An antibody meeting this site has two kinds of chemistry to satisfy. Greasy methionine and isoleucine side chains on the helices invite close packing, while the neighbouring strand and loops offer polar groups that need partners when water is displaced. The target is an HPr domain-containing protein from Blautia, possibly just one domain of it. Every structure and binding effect described here is computed, and nothing has been measured.

Target: MKKQTITISDLEKSCKHPFSELVGTACRFQSKILLSCGETQINAKSIMGVMAFNLSPGTSIDIIAEGPDEDMAVKAIEAFLLCR

Starting antibody Fv: VH: EVQLVESGAEVKKPGASVKVSCKASGYTVTRAFFHWVRQAPGQRLEWMGWINFYNGNTKYSQKFQDRVTITRDTSASTAYMELSSLRSEDTAIYYCARGAIPIDEGEDYSLPFYMYYWGQGTLVTVSS VL: QSALTQPASVSGSPGQSITISCTGTSSDVEGYIGVSWFQQHPGKAPKLMLYDVSKRPSGVSSRFSGSKSGNTASLTISGLQAEDEADYYCSSVTGSRKWVFGGGTKLTVL

The predicted pose of the binder on its target:
């Protein structure tokens, strides 16, 4: 299991379709990927979960991945959420 | 057993504002979204906007964004919708709706974003 | 601007199955997502019958089922009963997290 805490950048200014692109990025990996903020935890591979999650700029969240490619999954999701 | 209770019917003149409240009964829930939906007599449902109860962020329909303000009071488990510059075509029933919170591990974590529970509706009449 | 198109009315006899369609167009995403279906009896608030295309809330009969193919979602009601006579609305969320409703379908049970 790999966990990384990050502060989200302004995704809607950086990306035309941030929610679908986040889900698309997550779906490239075999690992289970969760995003967590406070008591809320969602599957990053679920478009409706991502829509329901607090992706506001400046929000501190945890990226949690578990699986054979967990290290690469966390890095990719982190890069996306930081607009890199 | 979530119940959403809206404030009573209102009669307003053109140009006025109205503020409708929606109180959720039972346990205070900060993870859910509250939605406001209106329905003019004989017309379709129109989504007006939502508020994320956790952080207070809102999203509005383009049609209403210049006139609608949605707020919340988390300690009272209450959402509010204020519509300004009222016109006769704003005569409608105004519903609040709230997401559900998944209680089982297998339930959909997106449930808080859907319009799962509904209030009884508040009739707002705009006439001169 | 995204829109959801439903037939204005459908009818069926008790015991039959009927299907109500909901077709969307969107330049933001391929088809609408999070498709929900609501039943509304006259003078009553809407009731959620299906969410995320095919998932049923607690207490909703398995006679109500949903599917989606391309940009068209479908609500199917099997074993029609008199109390199924109501207005039915689909809804969906756009890529910018705004919800839209279809125009509604009046179901008559003959």
């Amino acid at each position: 299991m790999k966990k990384q805490t990050i502060t989200i950048s302004d995704l809607e200014k950086s990306c035309k379709h941030p929610f679908s692109e986040l889900v698309g990025t997550a779906c490239r990996f075999q690992s289970k990927i969760l995003l967590s903020c406070g008591e809320t935890q969602i599957n990053a591979k679920s478009i409706m979960g991502v829509m329901a999650f607090n992706l506001s700029p400046g929000t501190s969240i945890d990226i949690i991945a578990e699986g054979p490619d967990e290290d690469m999954a966390v890095k990719a999701i982190e890069a996306f959420l930081l607009c890199r | 057993e979530v119940q959403l209770v809206e404030s009573g019917a209102e009669v307003k003149k053109p140009g006025a504002s109205v503020k409708v409240s929606c109180k959720a009964s039972g346990y205070t829930v900060t993870r859910a979204f509250f939605h406001w939906v209106r329905q003019a007599p004989g017309q379709r449902l129109e989504w007006m906007g939502w508020i994320n109860f956790y952080n207070g962020n809102t999203k509005y329909s383009q049609k209403f964004q210049d006139r609608v303000t949605i707020t919340r009071d988390t300690s009272a488990s209450t959402a509010y919708m204020e519509l300004s510059s009222l016109r006769s075509e704003d005569t409608a029933i105004y519903y609040c709706a709230r997401g559900a919170i998944p209680i089982d591990e297998g339930e959909d974590y997106s449930l808080p974003f859907y319009m799962y529970y509904w209030g009884q509706g508040t009739l707002v009449t705009v006439s001169s | 601007q995204s829109a959801l198109t439903q037939p204005a009315s459908v009818s069926g006899s008790p015991g039959q199955s009927i299907t109500i369609s909901c077709t969307g167009t969107s330049s933001d995403v391929e088809g609408y997502i999070g498709v929900s279906w609501f039943q509304q009896h006259p003078g009553k608030a809407p009731k959620l019958m299906l969410y995320d295309v095919s998932k049923r809330p607690s207490g909703v009969s398995s006679r109500f089922s949903g599917s989606k193919s391309g940009n068209t979602a479908s609500l199917t009601i099997s074993g029609l009963q008199a109390e199924d006579e109501a207005d039915y609305y689909c809804s969906s969320v756009t890529g910018s997290r705004k919800w839209v409703f279809g125009g509604g379908t009046k179901l008559t049970v003959l």

Numbering is sequential along each chain. H: and L: mark the antibody's heavy and light chains, and residues without a prefix belong to the target.

Step 1 applies H:p.Phe33Tyr, H:p.Asn57Glu and H:p.Tyr114Leu to the starting Fv, our first working design. The original residues respectively pack against Ala52, hydrogen-bond to Ser56 and rest on Met48. The variant underperforms badly in silico and has no reliable binding pose. Three contacts change at once, so none can be blamed alone.

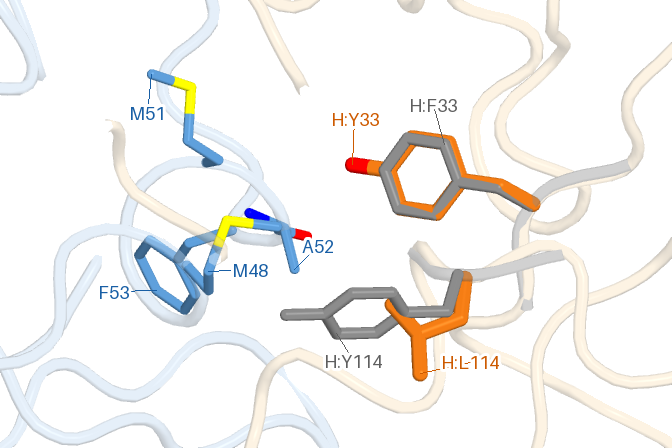
H:p.Phe33Tyr and H:p.Tyr114Leu near Met48, Met51 and Ala52, overlaid on the earlier pose, with old side chains gray, new ones orange and target residues blue. Dashes in these pictures mark polar contacts in a single prediction; only those that persist from model to model count as bonds in the text.

Step 2 combines H:p.Asn57Gln, at the Ser56 hydrogen bond, with H:p.Phe113Asn and L:p.Arg97Gly. In the third heavy-chain binding loop, CDR-H3, H:Phe113 covers Met48, Met51 and Ala52. L:Arg97 packs against Phe19 and Met51 and hydrogen-bonds to the latter's backbone. This set falls far short in silico, with no dependable placement. Removing two large side chains plausibly uncovers the greasy patch.

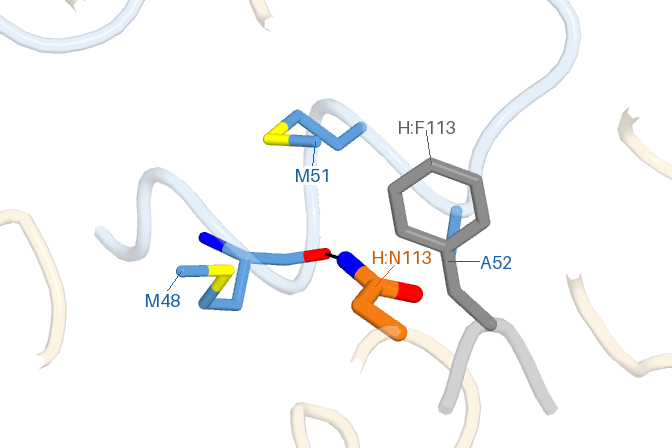
H:p.Phe113Asn beside Met48, Met51 and Ala52.

Step 3 stays in CDR-H3 with H:p.Tyr109Ser, H:p.Ser110Ala and H:p.Tyr114Leu. H:Tyr109 lies against Ile42, and the other two against Met48. The result underperforms heavily in silico, its pose uncertain. All three side chains shrink, which may loosen the loop's fit.

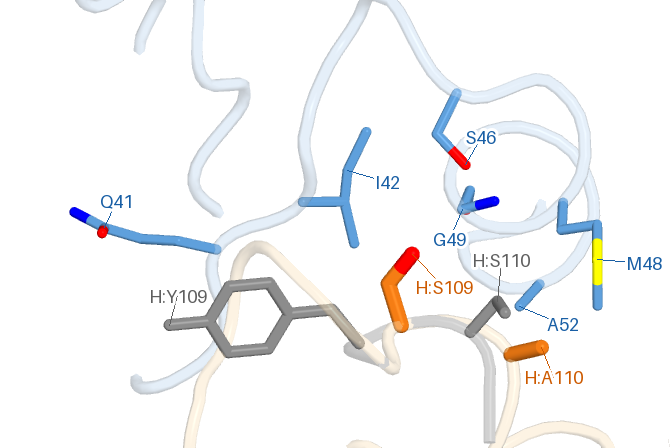
H:p.Tyr109Ser and H:p.Ser110Ala with Ile42, Met48 and Gly49.

In step 4, H:p.Phe33Arg changes the ring on Ala52, H:p.Asn57Phe the partner of Ser56, and L:p.Thr94Ile a residue grazing Met51. The design underperforms by a wide margin in silico, and no convincing complex emerges. A charge facing alanine's methyl group and a ring unable to keep the serine hydrogen bond are both suspects.

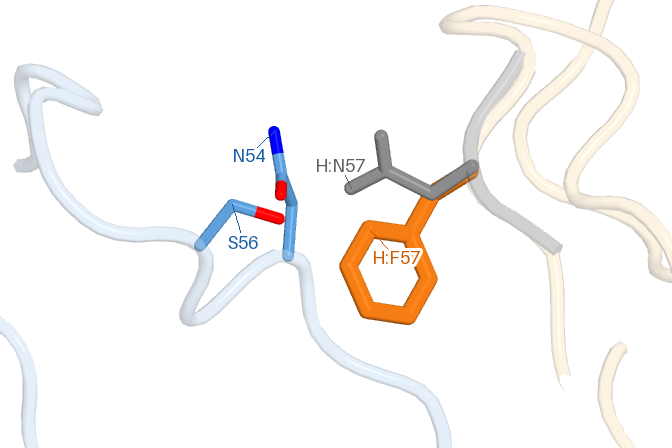
H:p.Asn57Phe near Asn54 and Ser56, overlaid on the earlier pose.

Step 5 enlarges the rings on Ala52, Ile42 and Met48 through H:p.Phe33Tyr, H:p.Tyr109Trp and H:p.Tyr114Trp. It adds L:p.Arg97Leu at the contact with Phe19 and Met51. In silico it greatly underperforms, leaving the binding mode unresolved. Crowding is possible, and leucine's side chain cannot donate a hydrogen bond.

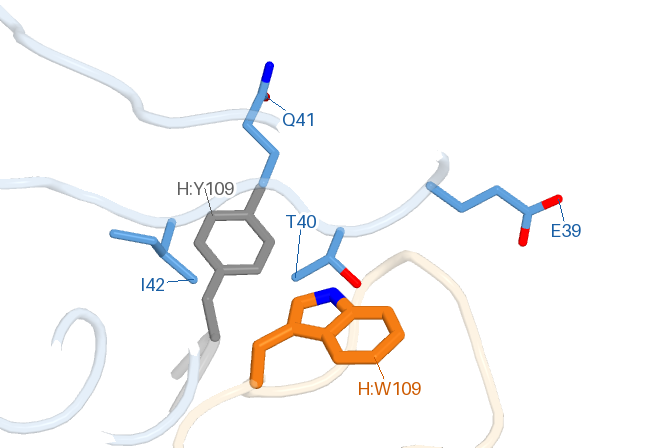
H:p.Tyr109Trp beside Thr40, Gln41 and Ile42.

Step 6 brings H:p.Asn52Arg, H:p.Tyr54Gln, H:p.Glu105Tyr and L:p.Glu30Gly. H:Tyr54 brushes Cys37 and Asn54, while the others have no consistent target contact. This variant outperforms the start in silico and becomes the working design. H:Arg52, in CDR-H2, now hydrogen-bonds to the backbones of Ala52 and Phe53 and packs against Asn54. H:Gln54 grazes Asn54, H:Tyr105 grazes Gln41, and L:Gly30 stays out of contact. Arginine's reach and hydrogen-bond donors suit backbone carbonyls, a likely contribution, although the four edits are not separated.

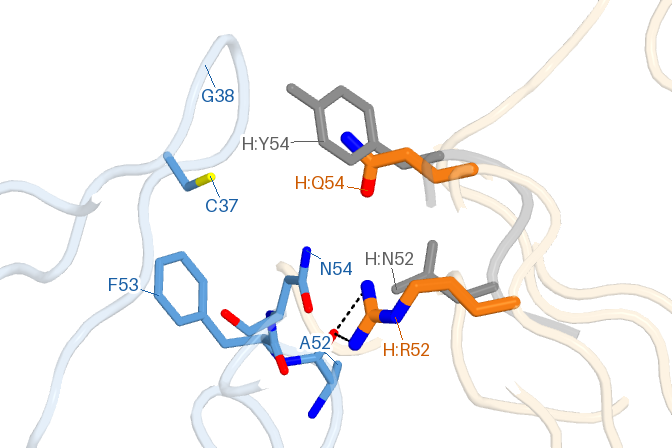
H:p.Asn52Arg and H:p.Tyr54Gln with Ala52, Phe53 and Asn54.

For step 7, H:p.Tyr109Trp and H:p.Ser110Arg alter the contacts with Ile42 and Met48, and L:p.Gly95Asn replaces a glycine skimming Phe19 and Met51. The combination underperforms sharply in silico and yields no trustworthy pose. Arginine may be too large for the serine's place beside Met48.

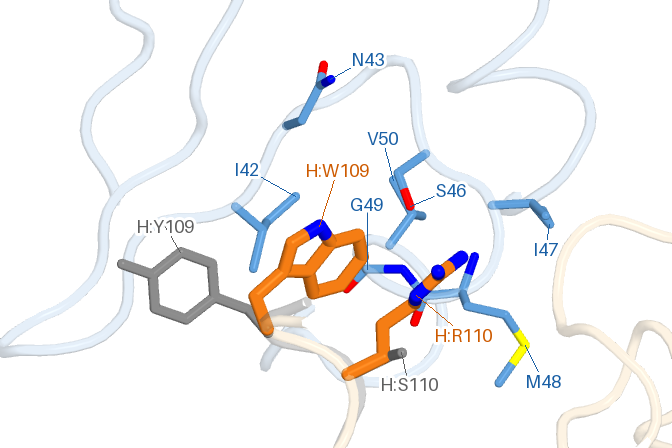
H:p.Tyr109Trp and H:p.Ser110Arg near Ile42, Ser46 and Met48, overlaid on the earlier pose.

Step 8 pairs H:p.Tyr109Phe, at Ile42, with L:p.Ile33Thr and L:p.Arg97Leu. L:Ile33 nestles against Ile47, Met48 and Met51, and L:Arg97 holds Phe19 and Met51. Here too the design underperforms severely in silico, without a settled pose. Threonine brings polarity to a greasy spot, and arginine's hydrogen bond is given up, either of which could matter.

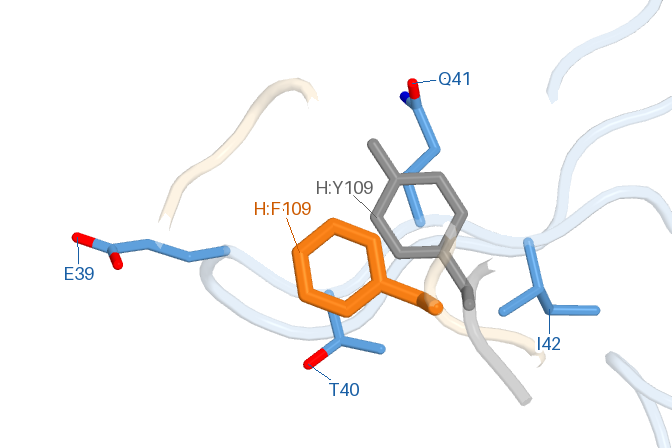
H:p.Tyr109Phe beside Thr40, Gln41 and Ile42.

Step 9 includes H:p.Lys59Trp, replacing a lysine that forms a salt bridge with Glu12. H:p.Asn55Gln, H:p.Tyr105Asn and L:p.Gly34Leu change light contacts with Asn54 and Ser56, with Gln41, and with Met48, respectively. Together they underperform markedly in silico, and the placement is unreliable. Perhaps the added bulk, including leucine beside Met48, finds no room.

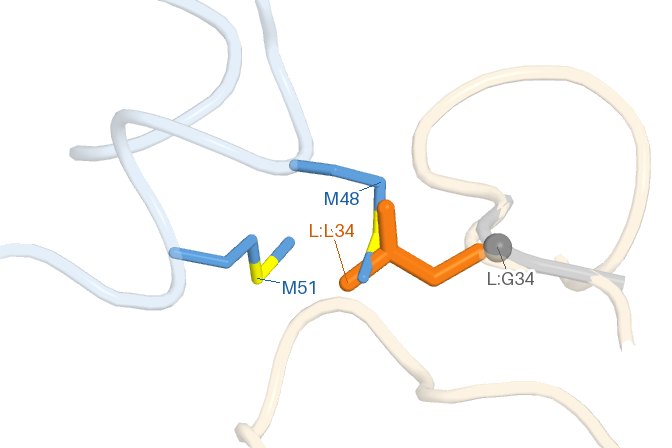
L:p.Gly34Leu near Met48 and Met51, overlaid on the earlier pose.

Step 10 makes H:p.Asp104Asn, L:p.Gly95Leu and L:p.Lys98Arg. Of the old residues, only the glycine reaches the target, lightly, at Phe19 and Met51. The variant outperforms the working design in silico, and all three edits carry forward. L:Leu95, in CDR-L3, packs against His17, while the other two still lack steady contacts. The new packing may extend the interface, and the gain comes despite H:Lys59 losing its salt bridge to Glu12.

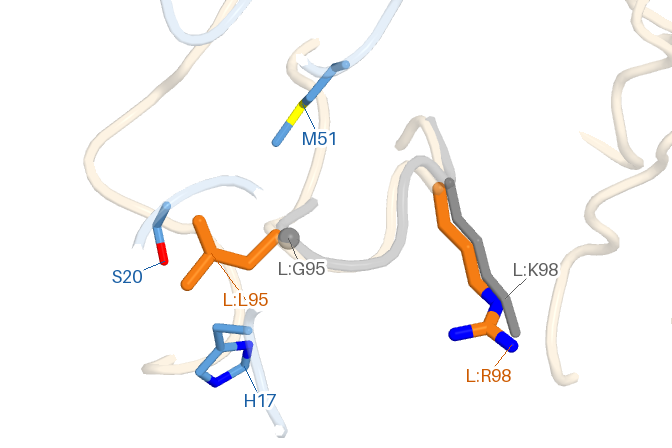
L:p.Gly95Leu and L:p.Lys98Arg with His17, Ser20 and Met51.

Step 11 consists of H:p.Arg31Glu, H:p.Tyr109Asn and L:p.Tyr32Phe. H:Arg31 packs against Glu39, forms a salt bridge with it and hydrogen-bonds to Thr40. H:Tyr109 rests on Ile42, and L:Tyr32 has no regular partner. The trio outperforms in silico, giving a new working design. H:Asn109 hydrogen-bonds to the Gln41 backbone, H:Glu31 only brushes Thr40, and L:Phe32 remains out of contact. Elsewhere, L:Leu95 gains packing on Ser20. An amide may suit the strand's backbone well, but the contacts do not explain why losing the arginine is tolerated.

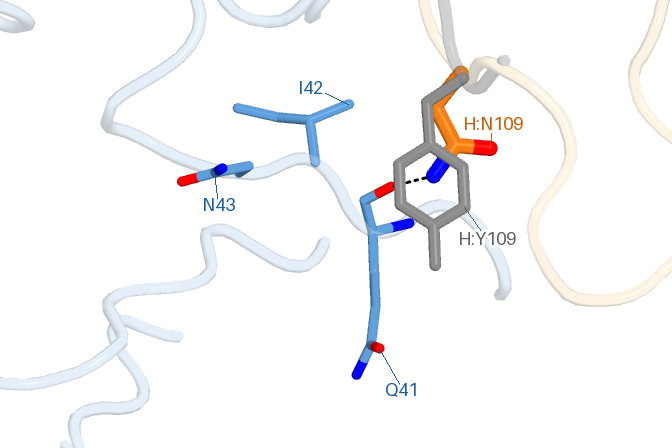
H:p.Tyr109Asn beside Gln41, Ile42 and Asn43.

Step 12 introduces H:p.Gln54Tyr, L:p.Ile33Tyr, L:p.Asp52Tyr and L:p.Leu95Ser. H:Gln54 by now hydrogen-bonds to Asn54, L:Ile33 packs on Ile47 and both methionines, L:Asp52 grazes Met48, and L:Leu95 covers His17 and Ser20. The design substantially underperforms in silico, with no credible pose. Two new rings could crowd Met48, while serine offers little packing surface.

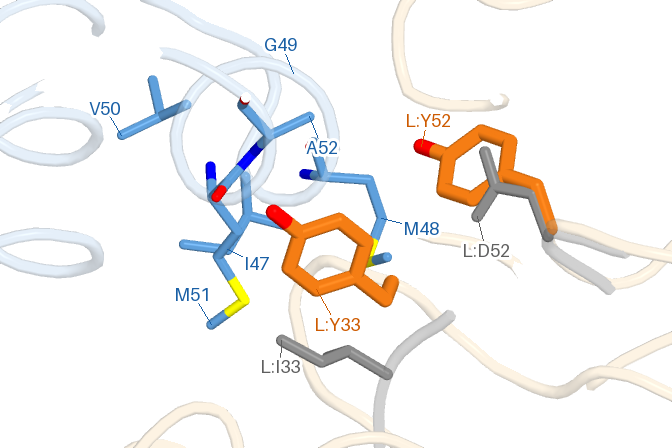
L:p.Ile33Tyr and L:p.Asp52Tyr near Ile47, Met48 and Met51, overlaid on the earlier pose.

Step 13 applies H:p.Asn109Asp at the Gln41 hydrogen bond, plus H:p.Ser110Thr and H:p.Tyr114Val at two Met48 contacts. It underperforms considerably in silico. H:Asp109 packs on Ile42 and bonds to the Asn43 backbone instead. H:Thr110 keeps its Met48 contact, but H:Val114 hardly reaches that residue, and H:Phe113 and L:Val93 lose their packing on it. H:Asn55 loses a hydrogen bond to Ser56, and H:Glu31 sits near the like-charged Glu39. A looser enclosure of Met48 probably contributes.

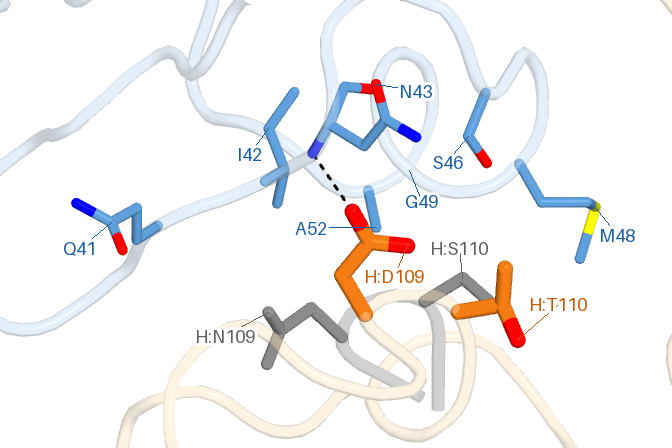
H:p.Asn109Asp and H:p.Ser110Thr with Gln41, Ile42, Asn43 and Met48.

In step 14, H:p.Lys59Asn changes a slight contact with Glu12, H:p.Phe113Trp the ring over Met48, Met51 and Ala52, and L:p.Arg97Phe the partner of Phe19 and Met51. The variant lags far behind in silico and has no well-defined pose. Tryptophan may overfill its space, and phenylalanine cannot replace arginine's hydrogen bond.

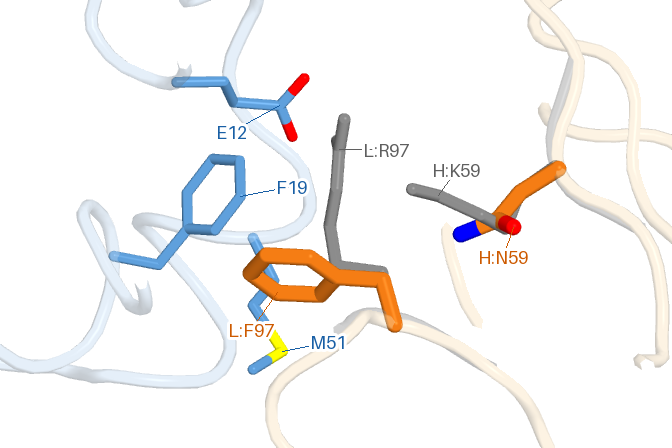
L:p.Arg97Phe and H:p.Lys59Asn near Glu12, Phe19 and Met51, overlaid on the earlier pose.

Step 15 uses H:p.Gln54Tyr and H:p.Asn109His to replace the hydrogen-bond partners of Asn54 and Gln41. L:p.Asp52Tyr changes a glancing Met48 contact, and L:p.Leu95Phe the packing on His17 and Ser20. In silico, the set strongly underperforms. L:Tyr52 packs on Met48, L:Phe95 keeps both contacts, and H:Lys59 regains its Glu12 salt bridge. However, H:Tyr54 has no steady contact, and H:His109 merely skims Gln41, Ile42 and Ala52. The two lost hydrogen bonds may outweigh the gains.

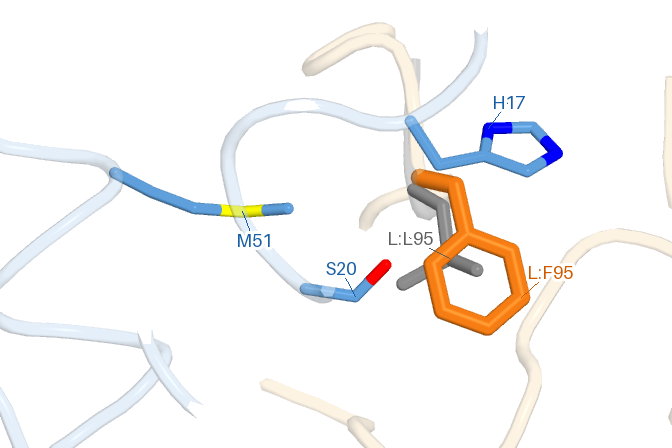
L:p.Leu95Phe beside His17, Ser20 and Met51.

The best design overall comes from step 11 and carries the edits of steps 6, 10 and 11. It far outperforms the start in silico, with a confidently predicted interface.

Final Fv: VH: EVQLVESGAEVKKPGASVKVSCKASGYTVTEAFFHWVRQAPGQRLEWMGWIRFQNGNTKYSQKFQDRVTITRDTSASTAYMELSSLRSEDTAIYYCARGAIPINYGEDNSLPFYMYYWGQGTLVTVSS VL: QSALTQPASVSGSPGQSITISCTGTSSDVGGFIGVSWFQQHPGKAPKLMLYDVSKRPSGVSSRFSGSKSGNTASLTISGLQAEDEADYYCSSVTLSRRWVFGGGTKLTVL

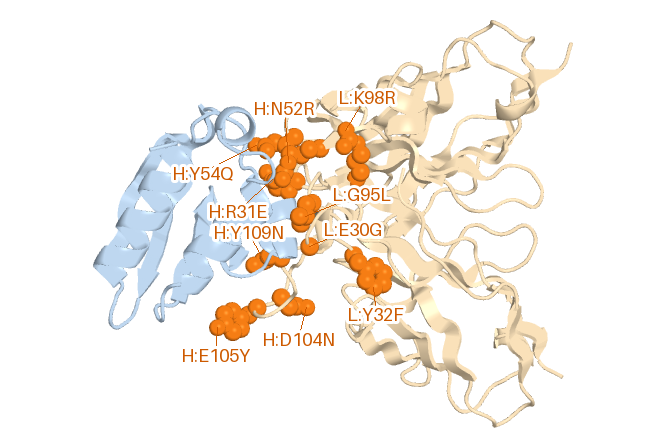
The final complex, with the target pale blue, the binder pale orange and side chains that differ from the start shown as orange spheres.

Because edits always come in groups, the preferences at single positions are inferences. The predictions favor keeping a snug, largely hydrophobic enclosure around Met48, Met51 and Ala52: aromatic H:Phe33, H:Phe113, H:Tyr114 and L:Trp99, aliphatic L:Ile33 and L:Val93, and small H:Ser110. Beside it, L:Arg97 supplies both packing and a backbone hydrogen bond, and leucine at L:95 extends the contact to His17 and Ser20.

At the polar rim, they favor arginine at H:52 for the Ala52 backbone, amides at H:54, H:55 and H:57 for Asn54 and Ser56, and asparagine at H:109 for the Gln41 backbone. The salt bridges to Glu12 and Glu39 appear dispensable. The predictions argue against resizing the side chains that pack on the methionines, making those contacts more polar, or trading the rim's hydrogen-bonding amides for rings.